# Editing an antibody against a DUF721 domain-containing protein

The target, a DUF721 domain-containing protein from Capnocytophaga: MSRYNDEISLKEIISELFSQYNLNYGIDKIRTREAWVEIAGTGIVKYTDNVRLQGEKLFITLNNAALKENLSFRKSELAQLINDYLQKEVVKEIIFL

The starting antibody Fv, numbered sequentially along each chain: VH: QVQLQESGPGLVKPSETLSLTCTVSGFSVSSYFLHWVRQAPGKGLEWLGVIYPDGSTDYNTPFTSRLTISVDTSKNQFSLKLSSVTAADTAVYYCARDNLMVDEHWGQGTLVTVSS VL: EIVLTQSPDFQSVTPKEKVTITCRASQSVGYNLHWYQQKPDQSPKLLIKHIRNLDSGIPSRFSGSGSGTDFTLTINSLEAEDAATYYCQQTLTVPHTFGQGTKLEIK

Co-folded model of the target and the binder:
């Protein structure tokens, strides 16, 4: 009587790692948007059209040119505040659009 | 050097309009969030309102019907008008510039007394 | 509106001692909790922004901590020049609000 043993394939292991990576990255996207609201406050959020995390870059679309210019001088401080909120080094660069 | 300086009458009669001007230097009034804050003698700080770079405003709830904050870009000034004043409006009035919603630069303050 | 309640209202403190002042918010203020120092006949001066970040030029004896609704300003070794009234402020939502203040005096 011959039987085949079930083995976890390399494909199944890789798929499990990708699922876990995607879940953690999805959480980081949500939490980073929350961080922007909690740090910027409602006054700045009022001018924020979009917040989008791609890799380690945070893209923030602002609908006011003067605010965009002002906040661009504070990019390092903002990234530090966001990462402090997250308790994790998620954002390495902020880009205002 | 960033500086803000309040100016205006030190005495205002009840029911009249309190009018103050903040003259700024070292930055443009059109580039920052600009605030008015007041402090009654011996009391704490009270936020009155903000004007944004696009000219829109938010006012503290008790003041929404009486308060106007405006900007004069040609003079690099912003101003406060508070109508129908009473003795309860006697206070030191401060203008302030905010960055990241933090009032990091304040004027020296000006006392306005409301008295008959 | 978010109410900030400071404790204590008044404190008399010996130089070189540690001082703590608390600020409690009626609801979460996120990271938008700041501390100001005001000496008699002067405008408020920003000390600490976003809970714990010292403003430029502020001595390291000042520190901030807390989260959510409960926040603390600490002066590790009180100097005579620290006699002042201290205010917390929230800027998460309009209207911005201040605590009622804590007056520190030197014994």
């Amino acid at each position: 009587m011959s039987r085949y043993n079930d083995e976890i394939s390399l494909k199944e292991i890789i798929s499990e790692l990708f699922s876990q990576y995607n879940l953690n990255y999805g959480i980081d996207k949500i939490r980073t948007r929350e961080a922007w609201v909690e740090i910027a406050g409602t006054g700045i959020v009022k001018y924020t059209d979009n917040v989008r995390l791609q890799g380690e870059k945070l893209f923030i679309t602002l609908n006011n040119a003067a605010l965009k210019e002002n906040l661009s001088f504070r990019k390092s401080e903002l990234a530090q505040l966001i990462n402090d909120y997250l308790q994790k080094e998620v954002v390495k660069e902020i880009i205002f659009l | 050097q960033v500086q803000l300086q309040e100016s205006g009458p030190g005495l205002v009669k009840p029911s009249e309009t309190l009018s103050l001007t903040c003259t700024v230097s070292g930055f443009s009034v059109s580039s920052y969030f600009l605030h008015w804050v007041r402090q009654a003698p011996g009391k704490g700080l009270e936020w009155l309102g903000v004007i944004y770079p696009d000219g829109s405003t938010d006012y503290n709830t008790p003041f929404t019907s009486r308060l106007t904050i405006s900007v004069d870009t040609s003079k690099n000034q912003f101003s406060l008008k508070l109508s129908s004043v009473t003795a309860a409006d006697t206070a030191v009035y401060y203008c302030a510039r905010d960055n990241l919603m933090v009032d990091e630069h304040w004027g020296q303050g000006t006392l306005v007394t409301v008295s008959s | 509106e978010i109410v900030l309640t400071q404790s204590p209202d008044f404190q008399s403190v010996t130089p070189k001692e540690k001082v703590t002042i608390t600020c409690r918010a009626s609801q979460s203020v996120g990271y938008n909790l700041h501390w100001y120092q005001q000496k008699p006949d002067q405008s408020p001066k920003l000390l600490i922004k976003h809970i714990r970040n010292l403003d430029s030029g502020i001595p390291s004896r000042f520190s901030g901590s807390g989260s959510g609704t409960d926040f603390t300003l600490t002066i590790n070794s009180l100097e005579a020049e620290d006699a002042a009234t201290y205010y917390c402020q929230q800027t998460l939502t309009v209207p911005h609000t201040f605590g009622q203040g804590t007056k520190l005096e030197i014994k």

None of these binders has been made or tested; all structures and binding effects are predictions.

## Step 1: heavy Leu100→Phe

Heavy Leu100, in CDR-H3, rests against target Ile44 and Leu71. Changing it to Phe leaves predicted binding essentially unchanged. The ring also reaches target Leu67 and Asn70, to no evident benefit. The starting design remains the parent sequence, the best so far and the base for the next edit.

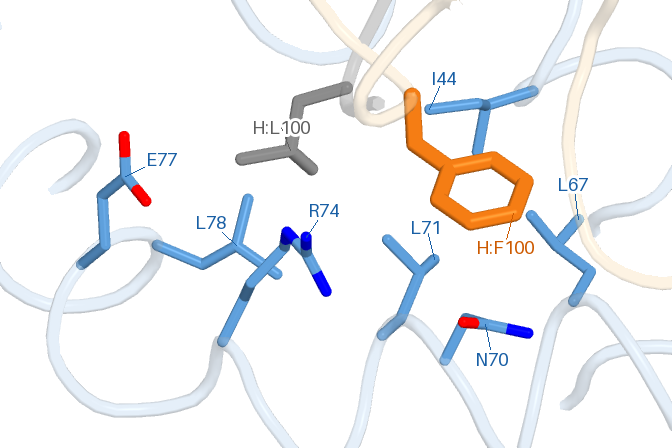
Heavy Leu100→Phe, with the old side chain gray, the new one orange, and target residues including Ile44, Leu67, Asn70 and Leu71 blue. Dashes in these pictures mark polar contacts in a single prediction; only those that persist from model to model count as bonds in the text.

## Step 2: light Tyr31→His

Light Tyr31, in CDR-L1, hydrogen-bonds backbone to backbone with target Glu38 and touches Ile39, Leu81, Asp84 and Tyr85. With His in place, modelled binding stays about level. His keeps only target Ile39 and Tyr85, and light Arg52 loses its salt bridge to target Asp84. The contacts do not explain this tolerance, and Tyr stays.

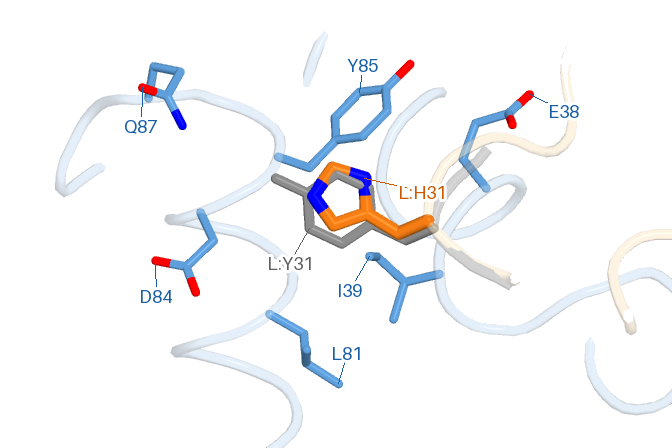
Light Tyr31→His beside target Glu38, Ile39, Asp84 and Tyr85.

## Step 3: heavy Phe33→Lys

Heavy Phe33, in CDR-H1, covers target Gly43, Ile44 and Leu67. Computationally, the Lys variant binds less favorably than the parent sequence and is dropped. Lys merely grazes target Gly43 and Ile44; a flexible, charged side chain probably suits this nonpolar patch poorly.

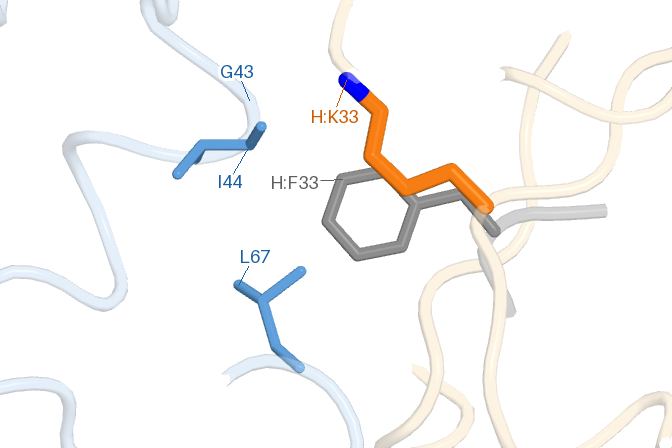
Heavy Phe33→Lys beside target Gly43, Ile44 and Leu67.

## Step 4: heavy Ser31→Leu

Heavy Ser31, in CDR-H1, only brushes target Ala66 and Asn70. Introducing Leu keeps predicted affinity about the same. Leu meets target Ala66 and Glu69, and its backbone hydrogen-bonds to Asn70. Losses elsewhere, including heavy Leu100's contact with target Leu71, may offset this. Ser is retained.

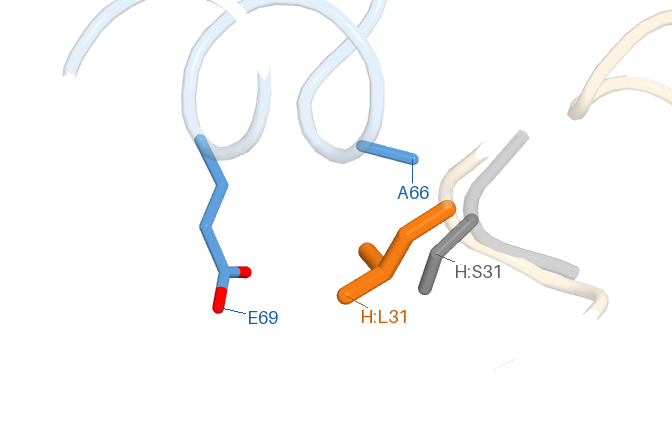
Heavy Ser31→Leu near target Ala66 and Glu69.

## Step 5: heavy Asn99→Phe

Heavy Asn99, in CDR-H3, lies against target Arg74. Given Phe here, binding is expected to improve. The ring keeps that contact and adds target Leu71 and Leu78, probably burying nonpolar helix surface that Asn cannot cover. Phe joins the parent sequence.

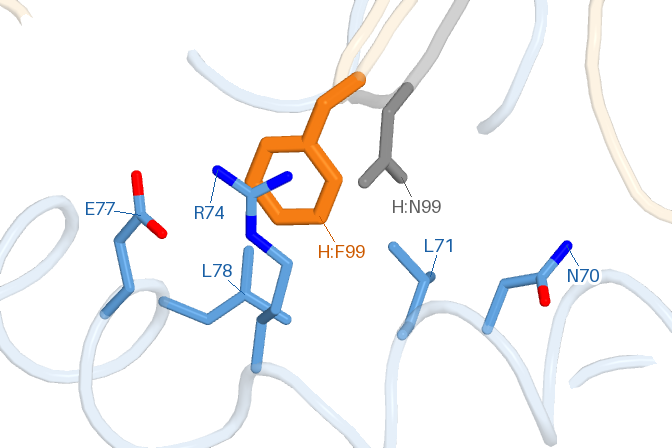
Heavy Asn99→Phe with target Leu71, Arg74 and Leu78.

## Step 6: light Tyr31→Val and Asn53→Ser

Light Tyr31 now touches target Glu38, Ile39 and Tyr85, while light Asn53, in CDR-L2, touches target Leu81. Both hydrogen-bond to target Asp84. The Val/Ser form is predicted to perform worse than the parent sequence and is discarded. Val preserves the packing, but Ser scarcely reaches target Leu81, and neither bonds to Asp84. Either edit could be responsible.

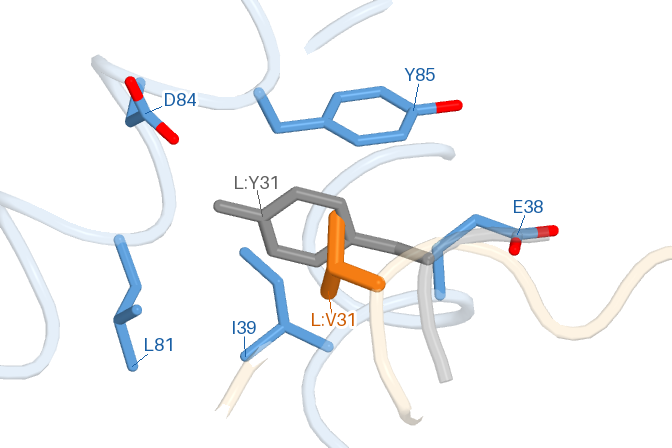
Light Tyr31→Val near target Glu38, Ile39, Asp84 and Tyr85.

## Step 7: heavy Tyr52→Trp

Heavy Tyr52, in CDR-H2, leans on target Lys46 and Tyr47. Swapping it for Trp leaves computed binding much as it is. Trp contacts target Gly43 instead, apparently an even trade, and is not carried forward.

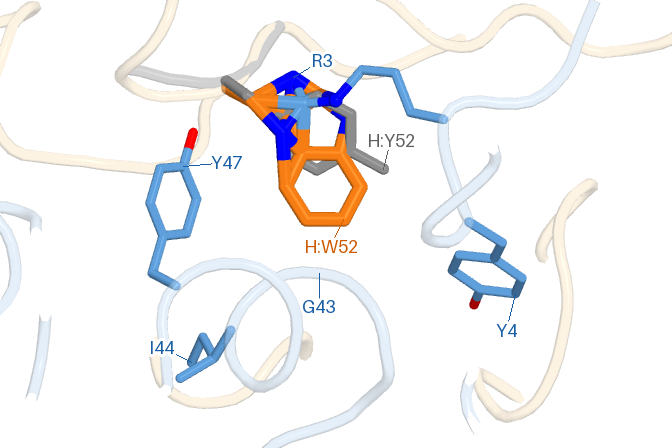
Heavy Tyr52→Trp near target Gly43, Ile44 and Tyr47, with the old binder laid onto the new pose.

## Step 8: light Asn32→Tyr

Light Asn32, in CDR-L1, hydrogen-bonds to the backbone of target Glu38. With Tyr in place, predicted binding falls sharply. Tyr bonds to the target backbone at Val37 and Glu38 and presses against Glu38 and Gly41, while light His50 loses target Leu81. Despite its new contacts, the ring may be too bulky this close to the helix. Asn stays.

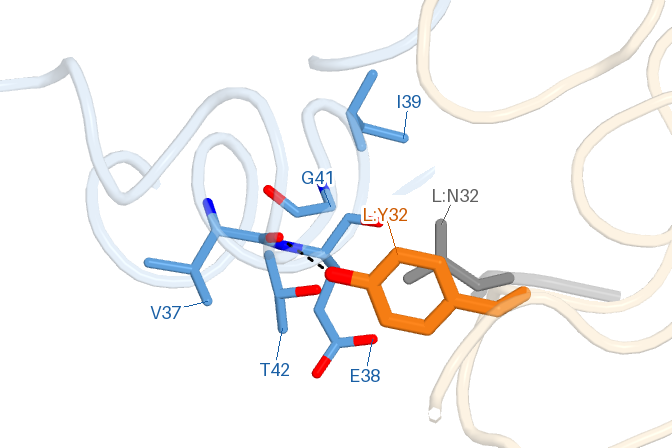
Light Asn32→Tyr beside target Val37, Glu38 and Gly41.

## Step 9: light Asn53→Phe

Light Asn53 contacts target Leu81 and hydrogen-bonds to Asp84. Computationally, the Phe variant binds more favorably than the parent sequence and replaces it. The ring spreads over target Gln80, Leu81 and Asp84, and light Tyr31 also settles against target Asp84. Broader packing plausibly outweighs the lost hydrogen bond.

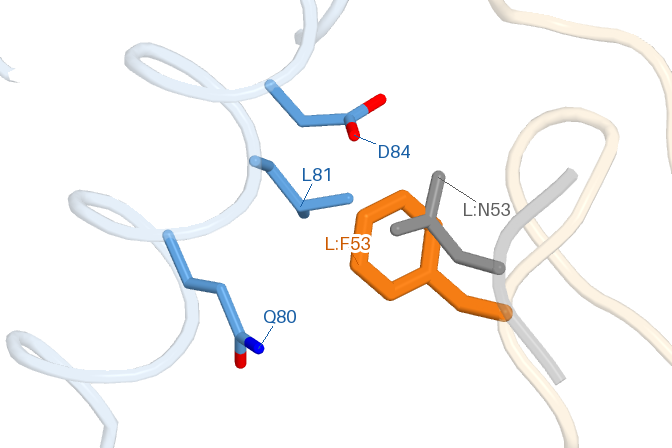
Light Asn53→Phe with target Gln80, Leu81 and Asp84.

## Step 10: heavy Met101→Ser and light Leu92→Tyr

Heavy Met101, in CDR-H3, touches target Ile44. Light Leu92, in CDR-L3, holds target Thr42 through backbone hydrogen bonds. Given both edits, stronger binding is expected, and both enter the parent sequence. Ser hydrogen-bonds to the backbone of target Ala40. Tyr keeps the bonds to target Thr42, adds one to Glu38, and lies against Glu38 and Gly41. This step alone cannot apportion the gain.

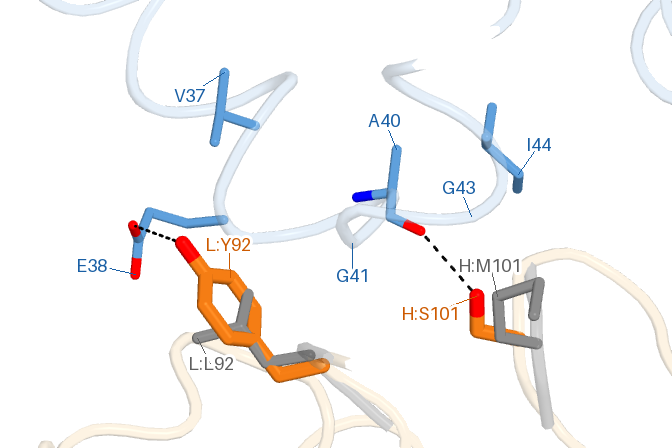
Heavy Met101→Ser and light Leu92→Tyr near target Glu38, Ala40, Gly41 and Ile44.

## Step 11: light Tyr92→Leu

Light Tyr92 engages target Glu38, Gly41 and Thr42. Reintroducing Leu roughly maintains predicted affinity. Only the backbone bonds to target Thr42 survive here, so the ring seems dispensable, pointing to heavy Ser101 as the likelier source of the previous gain. The parent sequence keeps Tyr.

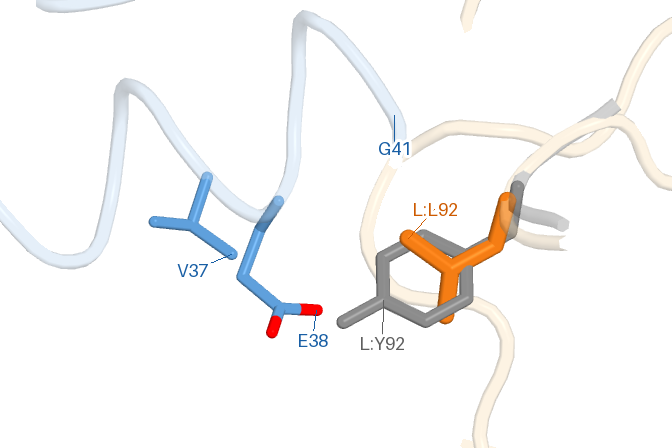
Light Tyr92→Leu beside target Val37, Glu38 and Gly41.

## Step 12: heavy Tyr32→Leu and light His50→Trp

Heavy Tyr32, in CDR-H1, meets target Asn70; light His50, in CDR-L2, meets target Leu81. Given this pair of edits, binding is expected to diminish, so neither is kept. Both contacts persist and Trp adds target Glu77, while heavy Leu100 loses target Ile39. These shifts do not clearly explain the decline or single out either edit.

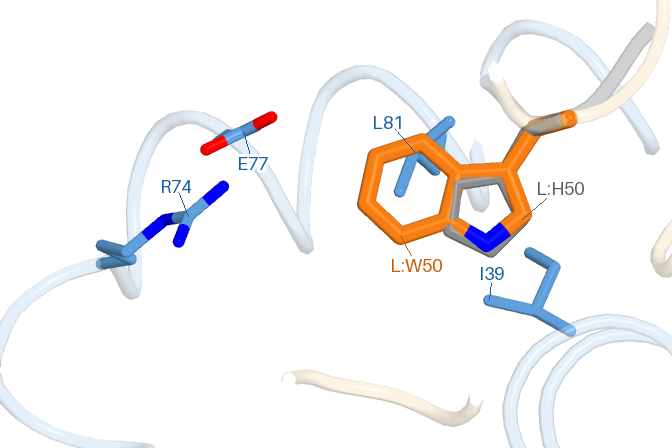
Light His50→Trp near target Ile39, Glu77 and Leu81.

## Step 13: light Asn32→Ser and Tyr92→Leu

Light Asn32 hydrogen-bonds to the target backbone at Glu38 and Ile39, while light Tyr92 contacts target Glu38, Gly41 and Thr42. In the predictions, the Ser/Leu form outperforms the parent sequence, and both edits are adopted. Ser retains Asn's bonds and adds a backbone-to-backbone bond with target Glu38; Leu still contacts target Glu38 and Thr42. Since Leu alone changes little in step 11, Ser probably deserves the credit, perhaps because its small size lets the backbones approach.

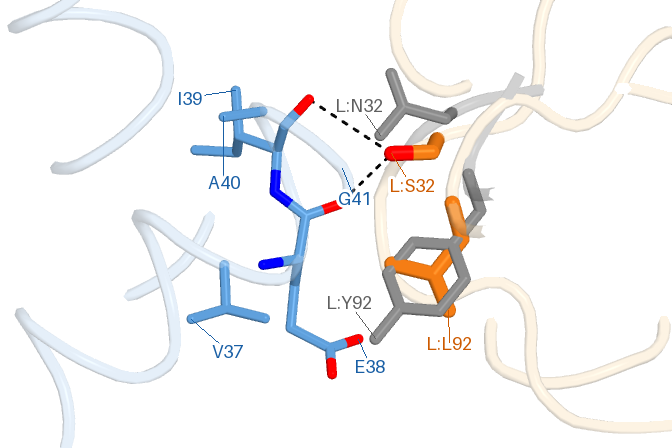
Light Asn32→Ser and Tyr92→Leu with target Glu38, Ile39 and Gly41.

## Step 14: light Leu92→Ile

Light Leu92 touches target Glu38 and bonds through its backbone to target Thr42. The edit to Ile leaves modelled binding about the same. Ile preserves the packing and the backbone-to-backbone bond, again suggesting that the main chain matters most here. Leu stays.

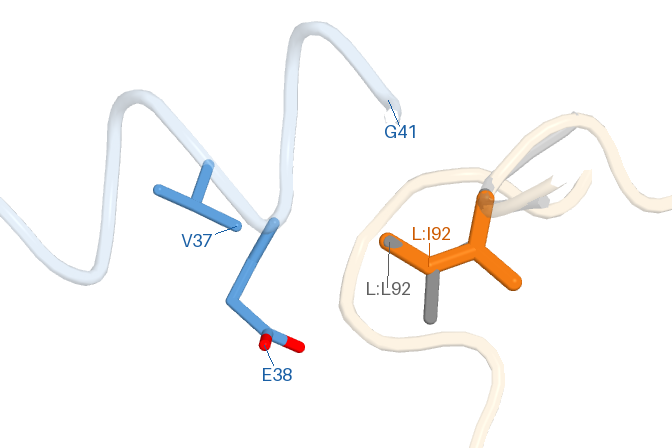
Light Leu92→Ile beside target Val37, Glu38 and Gly41.

## Step 15: heavy Ser101→Gly

Heavy Ser101 hydrogen-bonds to the backbone of target Ala40. With Gly in place, predicted binding holds roughly level. Gly makes no lasting target contact, so that bond appears unnecessary. Ser is retained.

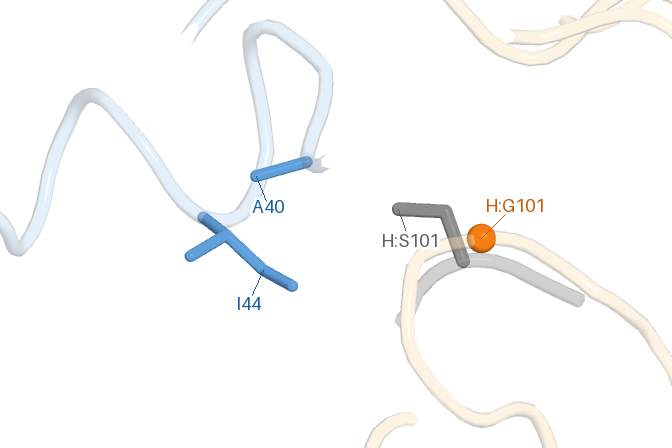
Heavy Ser101→Gly near target Ala40 and Ile44.

## Step 16: heavy Phe33→His and Ser101→Met

Heavy Phe33 now covers target Ile44, Tyr47 and Leu67, and heavy Ser101 bonds to target Ala40. Computationally, the His/Met variant binds comparably to the parent sequence, which stands. His keeps only target Ile44, while Met touches target Gly43 and Ile44. The edits may compensate for each other, so any advantage of Ser over Met may depend on its surroundings.

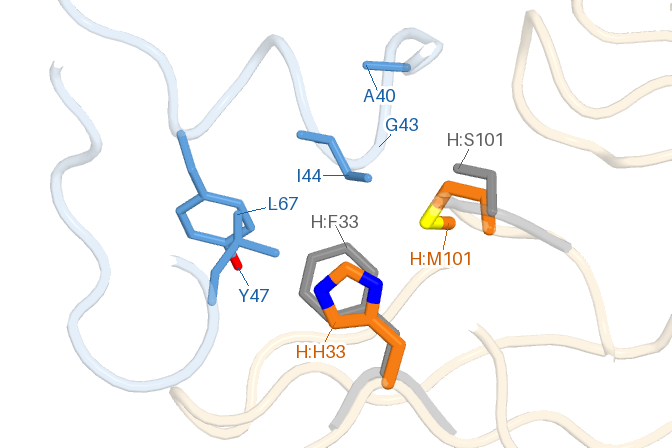
Heavy Phe33→His and Ser101→Met with target Ala40, Ile44, Tyr47 and Leu67.

## The resulting design

The best design overall carries heavy Asn99→Phe and Met101→Ser with light Asn32→Ser and Asn53→Phe. It is predicted to bind far better than the starting design, with a confidently modelled interface.

Its sequence: VH: QVQLQESGPGLVKPSETLSLTCTVSGFSVSSYFLHWVRQAPGKGLEWLGVIYPDGSTDYNTPFTSRLTISVDTSKNQFSLKLSSVTAADTAVYYCARDFLSVDEHWGQGTLVTVSS VL: EIVLTQSPDFQSVTPKEKVTITCRASQSVGYSLHWYQQKPDQSPKLLIKHIRFLDSGIPSRFSGSGSGTDFTLTINSLEAEDAATYYCQQTLTVPHTFGQGTKLEIK

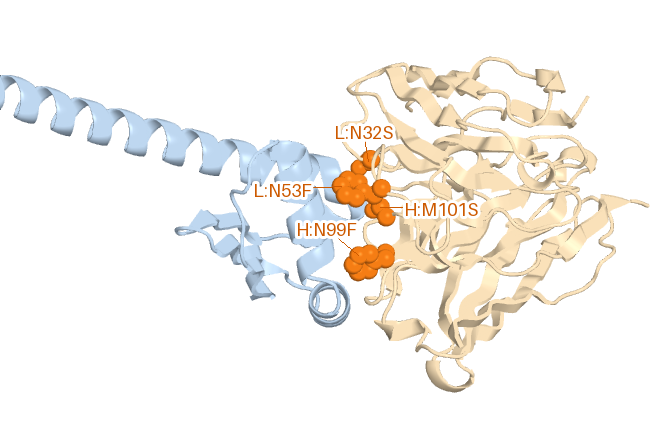
The final complex, with the target pale blue, the binder pale orange, and side chains that differ from the start as orange spheres.

## What this target wants

The predictions favor Phe against the target's leucine-bearing helices: at heavy 99, by target Leu71 and Arg74, and at light 53, by target Leu81 and Asp84. Heavy 100 accepts either Leu or Phe. Heavy 33 suits Phe over target Ile44 and Leu67, with His tolerated alongside heavy Met101.

From target Glu38 to Thr42, the predictions favor backbone hydrogen bonding. Light 32 does best with a small, polar Ser, while light 92 holds target Thr42 whether it is Leu, Ile or Tyr. Light 31 accepts Tyr or His, and Ser or Gly suffices at heavy 101.

The final model also pairs heavy Asp58 and Glu104 with target Lys46 and Arg74, and light Lys49 and Arg52 with target Glu77 and Asp84, though no step edits these salt bridges.

The predictions argue against a bulky Tyr at light 32, Lys at heavy 33, light Val31 with light Ser53, and heavy Leu32 with light Trp50. Extra contacts alone do not ensure better predicted binding.